# Antibody edits at the surface of dynein light chain roadblock

The binder covers a patch of dynein light chain roadblock where several loops meet parts of a beta sheet and the start of a helix. This surface mixes hydrophobic side chains, exposed backbone, and polar and charged groups. The binder is an antibody Fv, which reaches it with its complementarity-determining regions (CDRs).

Target sequence: MSQEVEETLKRIQSHKGVVGTIVVNNEGIPVKSTLDNTTTVQYAGLMSQLADKARSVVRDLDPSNDMTFLRVRSKKHEIMVAPDKDFILIVIQNPTD

Starting binder: VH: QVQLVQSGAEVKKPGASVKVSCKASGYNFRSYAMHWVRQAPGQGLEWMGYIHAGLGKTKYNEKFKGKATMTSDTSASTAYMELSSLRSDDTAVYYCARLSREGSGLNYWGQGTTVTVSS VL: DIVMTQSPSTLSASVGDRVTITCKASQSISDYLAWYQQKPGKAPKLLISDATSLESGVPSRFSGSGSGTEFTLTISSLQPDDFATYFCQQGFDTPYTFGQGTKLEIK

Predicted structure:
Amino acid sequence: MSQEVEETLKRIQSHKGVVGTIVVNNEGIPVKSTLDNTTTVQYAGLMSQLADKARSVVRDLDPSNDMTFLRVRSKKHEIMVAPDKDFILIVIQNPTD
Amino acid sequence: QVQLVQSGAEVKKPGASVKVSCKASGYNFRSYAMHWVRQAPGQGLEWMGYIHAGLGKTKYNEKFKGKATMTSDTSASTAYMELSSLRSDDTAVYYCARLSREGSGLNYWGQGTTVTVSS
Amino acid sequence: DIVMTQSPSTLSASVGDRVTITCKASQSISDYLAWYQQKPGKAPKLLISDATSLESGVPSRFSGSGSGTEFTLTISSLQPDDFATYFCQQGFDTPYTFGQGTKLEIK
Repeated sequence: MSQEVEETLKRIQSHKGVVGTIVVNNEGIPVKSTLDNTTTVQYAGLMSQLADKARSVVRDLDPSNDMTFLRVRSKKHEIMVAPDKDFILIVIQNPTD
Repeated sequence: QVQLVQSGAEVKKPGASVKVSCKASGYNFRSYAMHWVRQAPGQGLEWMGYIHAGLGKTKYNEKFKGKATMTSDTSASTAYMELSSLRSDDTAVYYCARLSREGSGLNYWGQGTTVTVSS
Repeated sequence: DIVMTQSPSTLSASVGDRVTITCKASQSISDYLAWYQQKPGKAPKLLISDATSLESGVPSRFSGSGSGTEFTLTISSLQPDDFATYFCQQGFDTPYTFGQGTKLEIK
């Protein structure tokens, strides 16, 4: 985990609308979280699977394109999934932020 | 700096209820669950559960379901735990605590609230 | 529930001694283990998270080791300030259970 990523997590976690953050490595294993382990594993597993499918859809529609963000807004929350070369960042936040 | 300040000691009779408060400051209350841990006199620590106001999620240790009710008031940055149908074996110190941002341990604790149940 | 068993229950030692406290889990908890120190009348204080990570402000004479089911807290050179009760806690799966505690008494 780079120092640049650690500093980015600190900024995100301080935002009023953020209610949780998770970092998942390339093997699908959570390596950082503001949530307890049981909740972390649930979110990381489900959101990683969804992001993989979304990435495939973007590539199938245009092979020269790459997904950079996935945002899922529900009644209670918005979940952002942002892949990076070595990890996936998952942010859970208020839908109005 | 993170601070957790709990309500004062309570003396109750069997059958009564009590509501313990834990006021948080120094962090975004909605970003972290508030955990509750009890310690009976001369005994070890027992994890009771948590409430995460931002996620709207509450998790109880099965041992305390029906005994404890955890709620929060986000506008007051305060977590509450109510104990119902008190018995003498509910006599304990009750702590609120918050998880470390960088680990699995509870690194911020309230001062504890002593609840004494006697006839 | 994951049962956490500490040994010994009470330990007597002299200033300067090396002290070892063991915590065993009833199933693998990976490295999701915390160690706490508690003095009479005070809330517990987190010493070590994730089995081996020393918390900020905790003296370097404290160290943790282990993974899976067996974990050890070591104090390399016991100081008078270290007499207290020590607890482990697993953070792997709910309920997040504690060990029964180890009372460290200084001779």

All structures and outcomes here are computed predictions, not measurements, and real binding may differ. Residues are numbered sequentially along each chain shown, rather than by an antibody numbering scheme. Each mutant is made from and compared with the baseline, meaning the best design so far.

## The CDR-H2 loop

Heavy-chain L55 rests against target L35 and I92. Should I prioritize L55→E when choosing which binders to make?

Prediction: No, deprioritize it; expected binding falls sharply. The mutant cannot be placed reliably on the target, so its contacts are unknown. The likely problem is that a charged glutamate would have to shed water to sit between hydrophobic side chains.

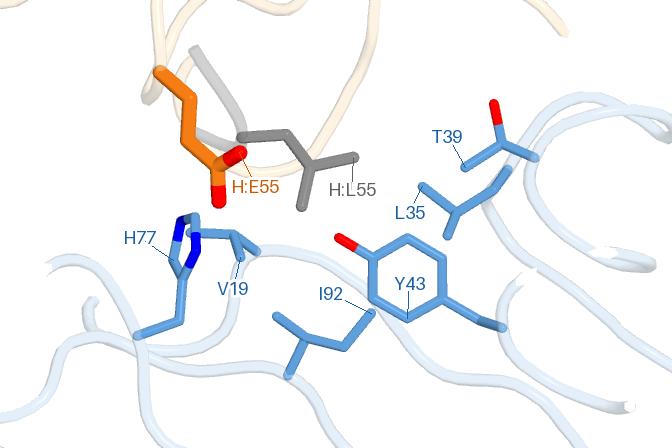
Heavy-chain L55→E near target L35 and I92, with the old side chain in gray, the new one in orange and target residues in blue. In every panel, a dashed line is a polar contact in that particular model; a bond that most other predictions lack is treated as absent in the text.

Heavy-chain H52 lies against target V19 and hydrogen-bonds to its backbone. Could you assess whether H52→R makes a better or a worse binder?

Prediction: A much worse binder, with no dependable modelled arrangement on the target. Arginine is longer than histidine and carries a full positive charge, so it probably cannot reproduce the ring's close fit.

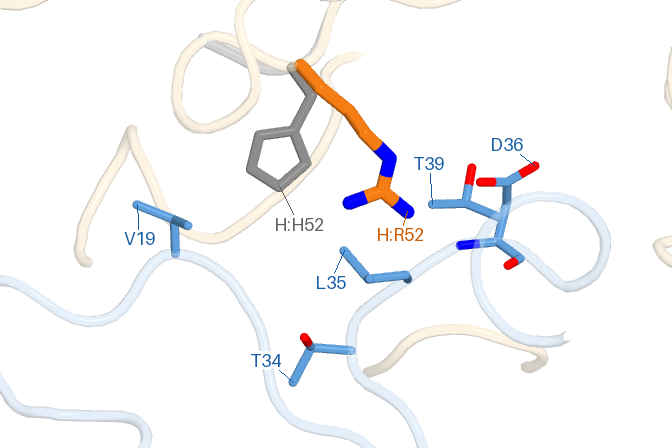
Heavy-chain H52→R, with target V19, T34, L35 and D36.

Heavy-chain G56 makes no lasting contact with the target. If the G56→D mutant were built, would it beat the baseline at binding?

Prediction: Most likely, yes, and the edit is carried forward. The aspartate forms a salt bridge with target K76, and elsewhere heavy-chain L99 comes to rest against target D36. Pairing an unused loop position with a nearby opposite charge plausibly explains the gain.

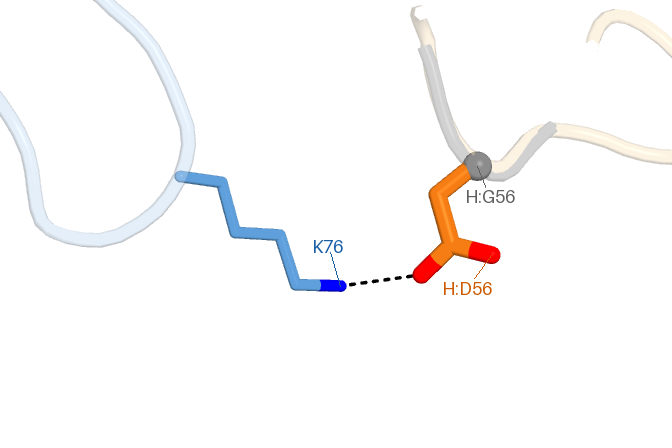
Heavy-chain G56→D beside target K76.

## CDR-H1 and the loop glycines

Heavy-chain R30 leans on target V19 and hydrogen-bonds to target N94. Suppose R30→I were introduced: what would happen to binding?

Prediction: Probably little change, so the baseline keeps arginine. Isoleucine sits against target G17 and V19 but cannot bond to N94. The added packing may roughly offset the lost polar contact in this design.

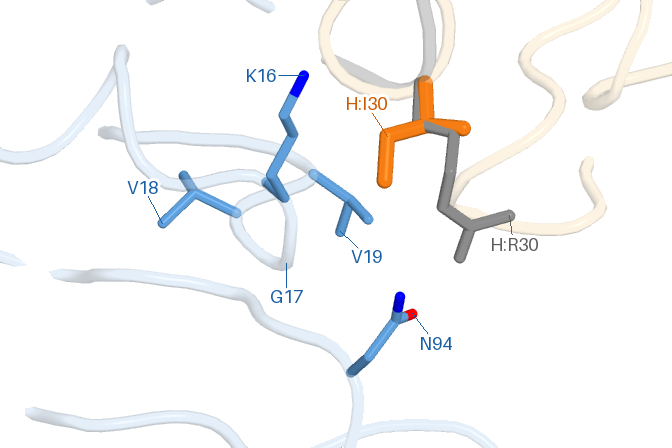
Heavy-chain R30→I, with target G17, V19 and N94.

The ring of heavy-chain Y32 lies against target T34. Does Y32→R make this a better binder?

Prediction: No, a far worse one. The modelled complex is too uncertain to assign new contacts. A flexible, charged side chain is probably a poor substitute for the broad face of an aromatic ring.

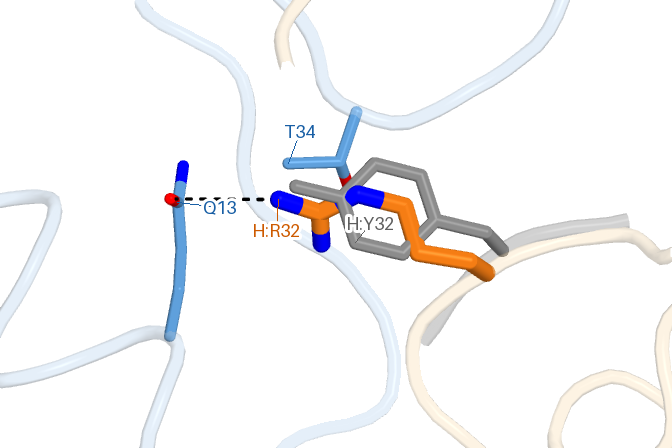
Heavy-chain Y32→R near target Q13 and T34.

The backbone of heavy-chain G54 hydrogen-bonds to target H77. Is the G54→R mutant worth synthesizing if my goal is tighter binding?

Prediction: No, it probably binds much worse, and no convincing bound arrangement emerges. Having no side chain, glycine lets a loop turn tightly and approach a surface closely. Arginine may crowd the target or distort that turn.

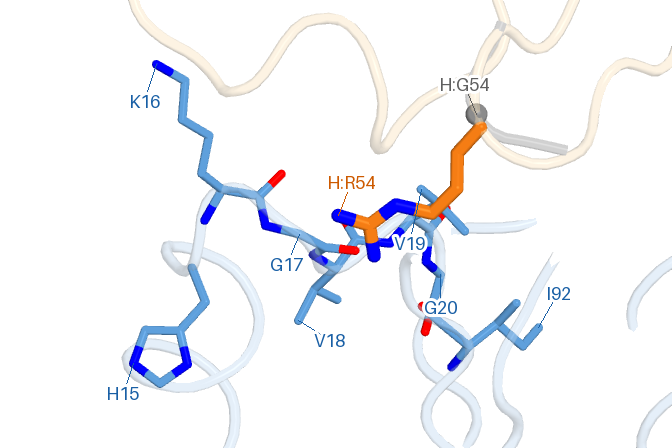
Heavy-chain G54→R, with target G17, V18, V19 and I92.

Light-chain G91 only grazes target N37. Should G91→S be high on my list of binders to make?

Prediction: No, move it down; computed binding drops steeply, and the binder's placement becomes uncertain. So slight a contact does not explain so large a loss. Perhaps CDR-L3 needs glycine to hold its shape, or has no room for even a serine.

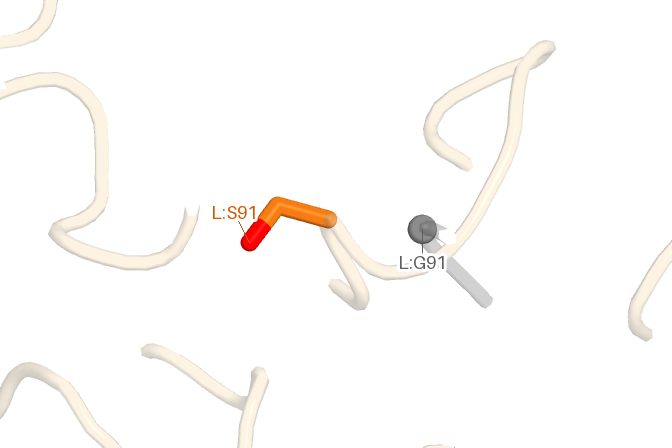
Light-chain G91→S, shown without target residues.

## CDR-H3 and the patch around target D36

In the current baseline, heavy-chain R101 forms a salt bridge with target E6 but also lies near the like charge of target K32. Could you judge whether R101→D makes a better or a worse binder?

Prediction: A better binder, which becomes the baseline. The aspartate only brushes target K32, the salt bridge is gone, and heavy-chain L99 loses its contact with target D36. Direct contacts therefore do not explain the gain, though relief of the repulsion from target K32 may contribute.

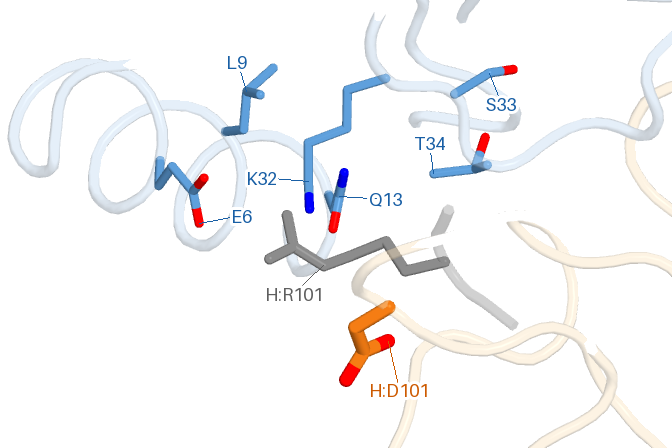
Heavy-chain R101→D, with target E6, L9, Q13 and K32.

Heavy-chain Y50 hydrogen-bonds to target D36 and T39 and also presses against D36. Assuming the Y50→T mutant were built, would it bind better than the baseline?

Prediction: Probably not; it would fall short. Threonine keeps no regular contact with the target, presumably because it is too short. Heavy-chain K59 gains a salt bridge with target D36 and hydrogen bonds to target T38 and T39, while heavy-chain K57 loses its bond to T39. This rearrangement apparently cannot make up for the tyrosine.

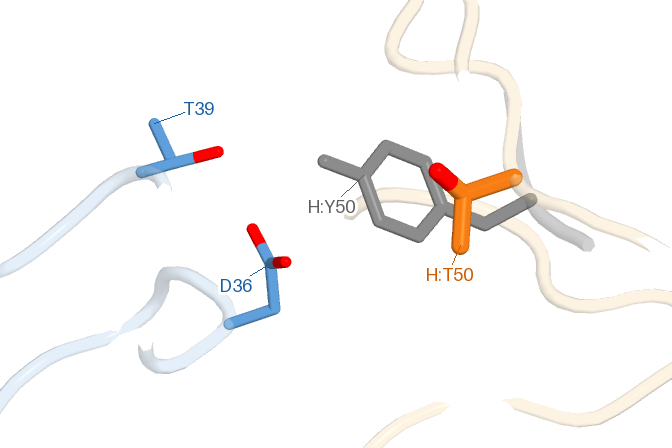
Heavy-chain Y50→T beside target D36 and T39.

## CDR-H1 and CDR-H2 against the target's loops

Suppose heavy-chain Y32, which rests on target T34, received the edit Y32→D. What would happen to binding?

Prediction: It would probably weaken. Aspartate hardly reaches target T34, and neighboring heavy-chain S31 loses its hydrogen bond to the backbone of target V18. This suggests that the ring both covers the threonine and helps position CDR-H1.

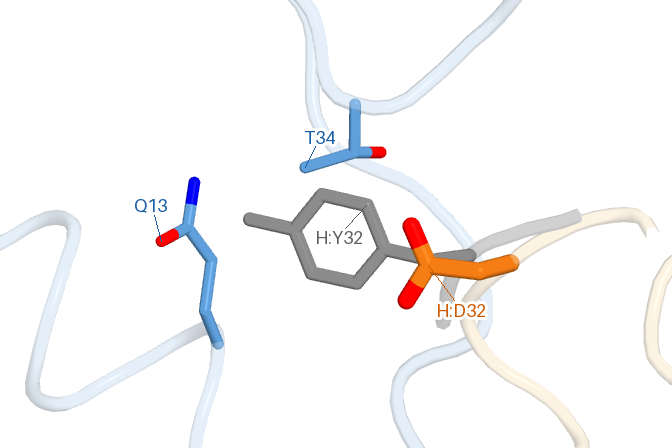
Heavy-chain Y32→D, with target Q13 and T34.

Heavy-chain G54 still bonds through its backbone to target H77. Does G54→R make a better binder now that the baseline carries heavy-chain D101?

Prediction: No, again a much worse one, with no trustworthy placement on the target. The repeat fits a local limit on space or backbone shape, which a charge edit in another loop would not relieve.

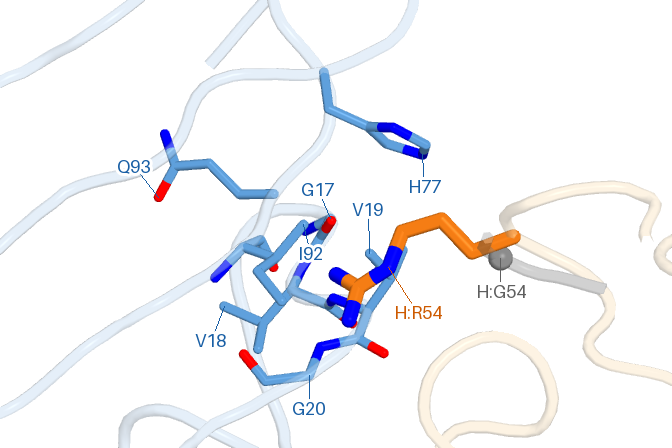
Heavy-chain G54→R near target V19, H77 and I92.

Heavy-chain Y32 meets target T34 with a hydroxyl-bearing ring. Is Y32→F, which removes the hydroxyl, worth synthesizing for tighter binding?

Prediction: Probably not; modelled binding looks unchanged, and tyrosine stays. Phenylalanine preserves the contact with target T34, so the ring appears to matter more than its hydroxyl.

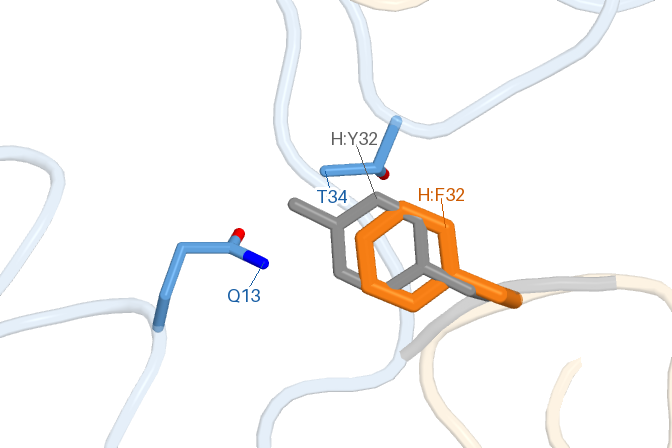
Heavy-chain Y32→F beside target Q13 and T34.

## Around target V19 and T34

Heavy-chain H52 engages target V19 through both packing and a backbone hydrogen bond. Should I give H52→A priority?

Prediction: No, set it aside; binding is expected to fall a long way. Alanine makes no persistent contact with the target. Since trimming the side chain is unlikely to cause a clash, the histidine's own interactions seem to be important.

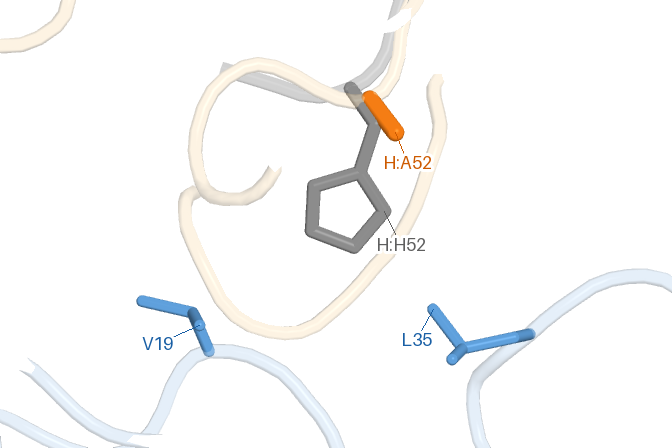
Heavy-chain H52→A, with target V19 and L35.

Heavy-chain R30 still touches target V19 and hydrogen-bonds to target N94. On the baseline with heavy-chain D101, would you say R30→I makes a better or a worse binder?

Prediction: A better binder, and the edit joins the baseline. Isoleucine settles against target G17 and V19, a spot that plausibly suits a compact hydrophobic side chain. These are the same contacts it made when the edit was neutral, so they do not explain the difference. The two baselines differ only at heavy-chain position 101, which hints that the edit's value depends on its background.

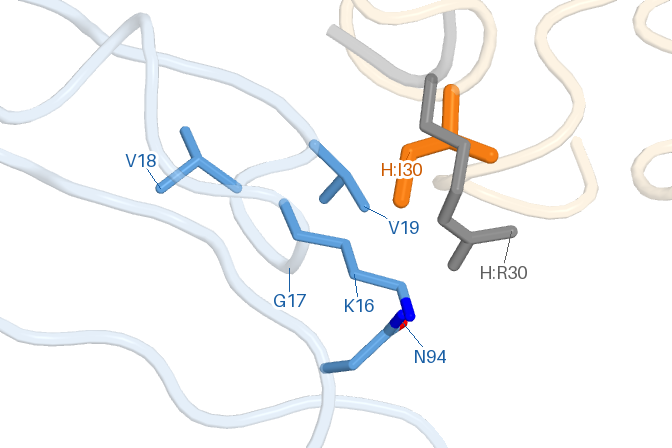
Heavy-chain R30→I near target G17, V19 and N94.

Heavy-chain H52 sits on target V19 and bonds to its backbone. Would an H52→L mutant, once built, bind more tightly than the baseline?

Prediction: Probably not; it would fall far short. Leucine is similar in size, but its side chain cannot hydrogen-bond and only skims target L35. Heavy-chain L55 trades target L35 and I92 for target Y43, while heavy-chain N28 gains a bond to the backbone of target V18. Histidine may therefore also help hold CDR-H2 in register.

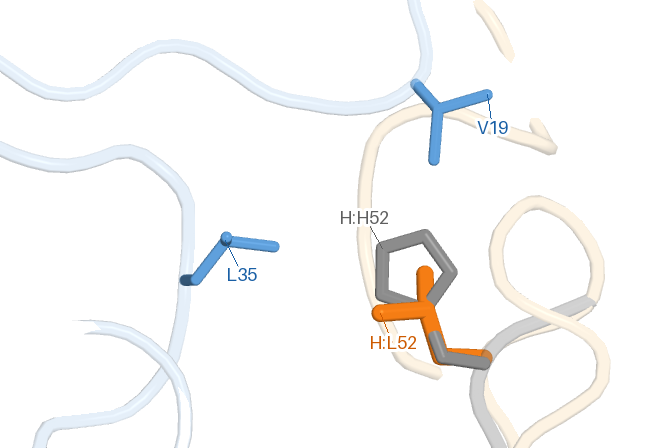
Heavy-chain H52→L beside target V19 and L35.

With heavy-chain I30 now in the same loop, heavy-chain Y32 still lies on target T34. If Y32→F were introduced here, what would happen to binding?

Prediction: Probably little change at all, and the baseline again keeps tyrosine. Phenylalanine also lies on target T34, supporting the idea that either ring serves.

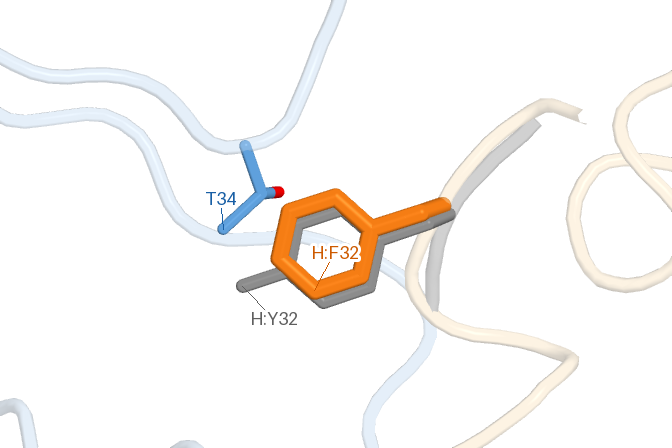
Heavy-chain Y32→F, with target T34.

Does heavy-chain Y32→K, which replaces the ring on target T34 with a lysine, make this a better binder?

Prediction: No, a far worse one. The lysine makes only glancing contact with target T34, and heavy-chain S31 loses its bond to the backbone of target V18. Arginine, aspartate and lysine all fare poorly here, so the position seems to favor an uncharged ring over a charge of either sign.

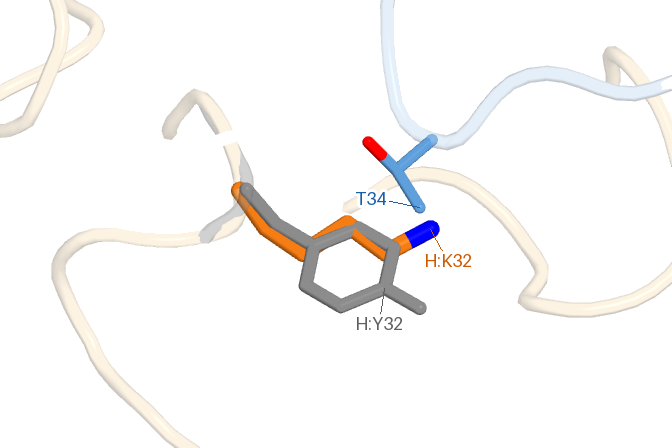
Heavy-chain Y32→K beside target T34.

The small ring of heavy-chain H52 fits against target V19 and bonds to its backbone. Is H52→W worth making if I want tighter binding?

Prediction: No, it probably binds much worse. Tryptophan keeps the backbone bond but leans on target T34 and L35 instead of V19, and heavy-chain L55 loses contact with L35. Heavy-chain N28 shifts a hydrogen bond from the backbone of target K16 to that of Q13, and the backbone of heavy-chain S31 gains a bond to target T34. The larger ring likely displaces its neighbors, so the bond to V19 alone appears insufficient.

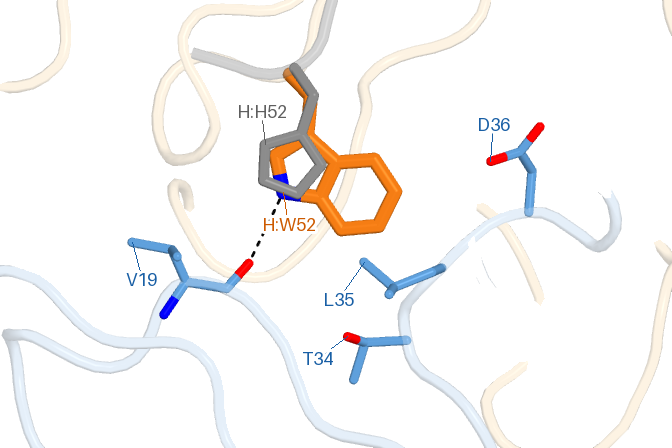
Heavy-chain H52→W, with target V19, T34, L35 and D36.

## The whole interface

The best design overall carries heavy-chain G56→D, R101→D and R30→I, with the light chain unchanged. It is predicted to bind far better than the starting design, and its interface is modelled with confidence.

Final binder: VH: QVQLVQSGAEVKKPGASVKVSCKASGYNFISYAMHWVRQAPGQGLEWMGYIHAGLDKTKYNEKFKGKATMTSDTSASTAYMELSSLRSDDTAVYYCARLSDEGSGLNYWGQGTTVTVSS VL: DIVMTQSPSTLSASVGDRVTITCKASQSISDYLAWYQQKPGKAPKLLISDATSLESGVPSRFSGSGSGTEFTLTISSLQPDDFATYFCQQGFDTPYTFGQGTKLEIK

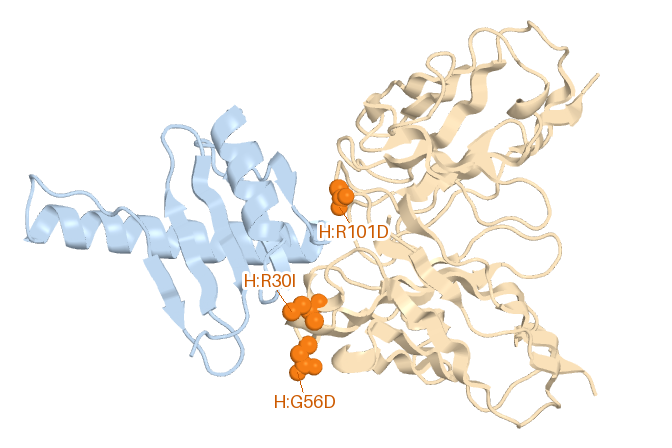
The whole final complex, with the target in pale blue, the binder in pale orange and the side chains that differ from the start as orange spheres.

What does this target want from a binder? The predictions favor a closely fitted CDR-H2. Heavy-chain H52 supplies a compact, hydrogen-bonding ring at target V19, and heavy-chain G54 brings backbone up to target H77. Heavy-chain L55 offers a hydrophobic side chain to target L35 and I92, while heavy-chain Y50 has the reach to bond with target D36 and T39. In CDR-H1, either tyrosine or phenylalanine suits position 32, over target T34.

Around this core, the predictions favor aspartate at heavy-chain 56 facing target K76, and aspartate over arginine at heavy-chain 101 near target K32. With both in place, they prefer isoleucine at heavy-chain 30. Heavy-chain N28, S31 and K57 and light-chain Y32, F92 and Y96 add modelled hydrogen bonds, although no mutant tests their importance.

The predictions argue against charged replacements at heavy-chain 32, glutamate at heavy-chain 55, shortening heavy-chain Y50, and replacing heavy-chain H52 with either a smaller or a larger residue. They also favor leaving heavy-chain G54 and light-chain G91 as glycine, since a position can matter even when it has little contact with the target.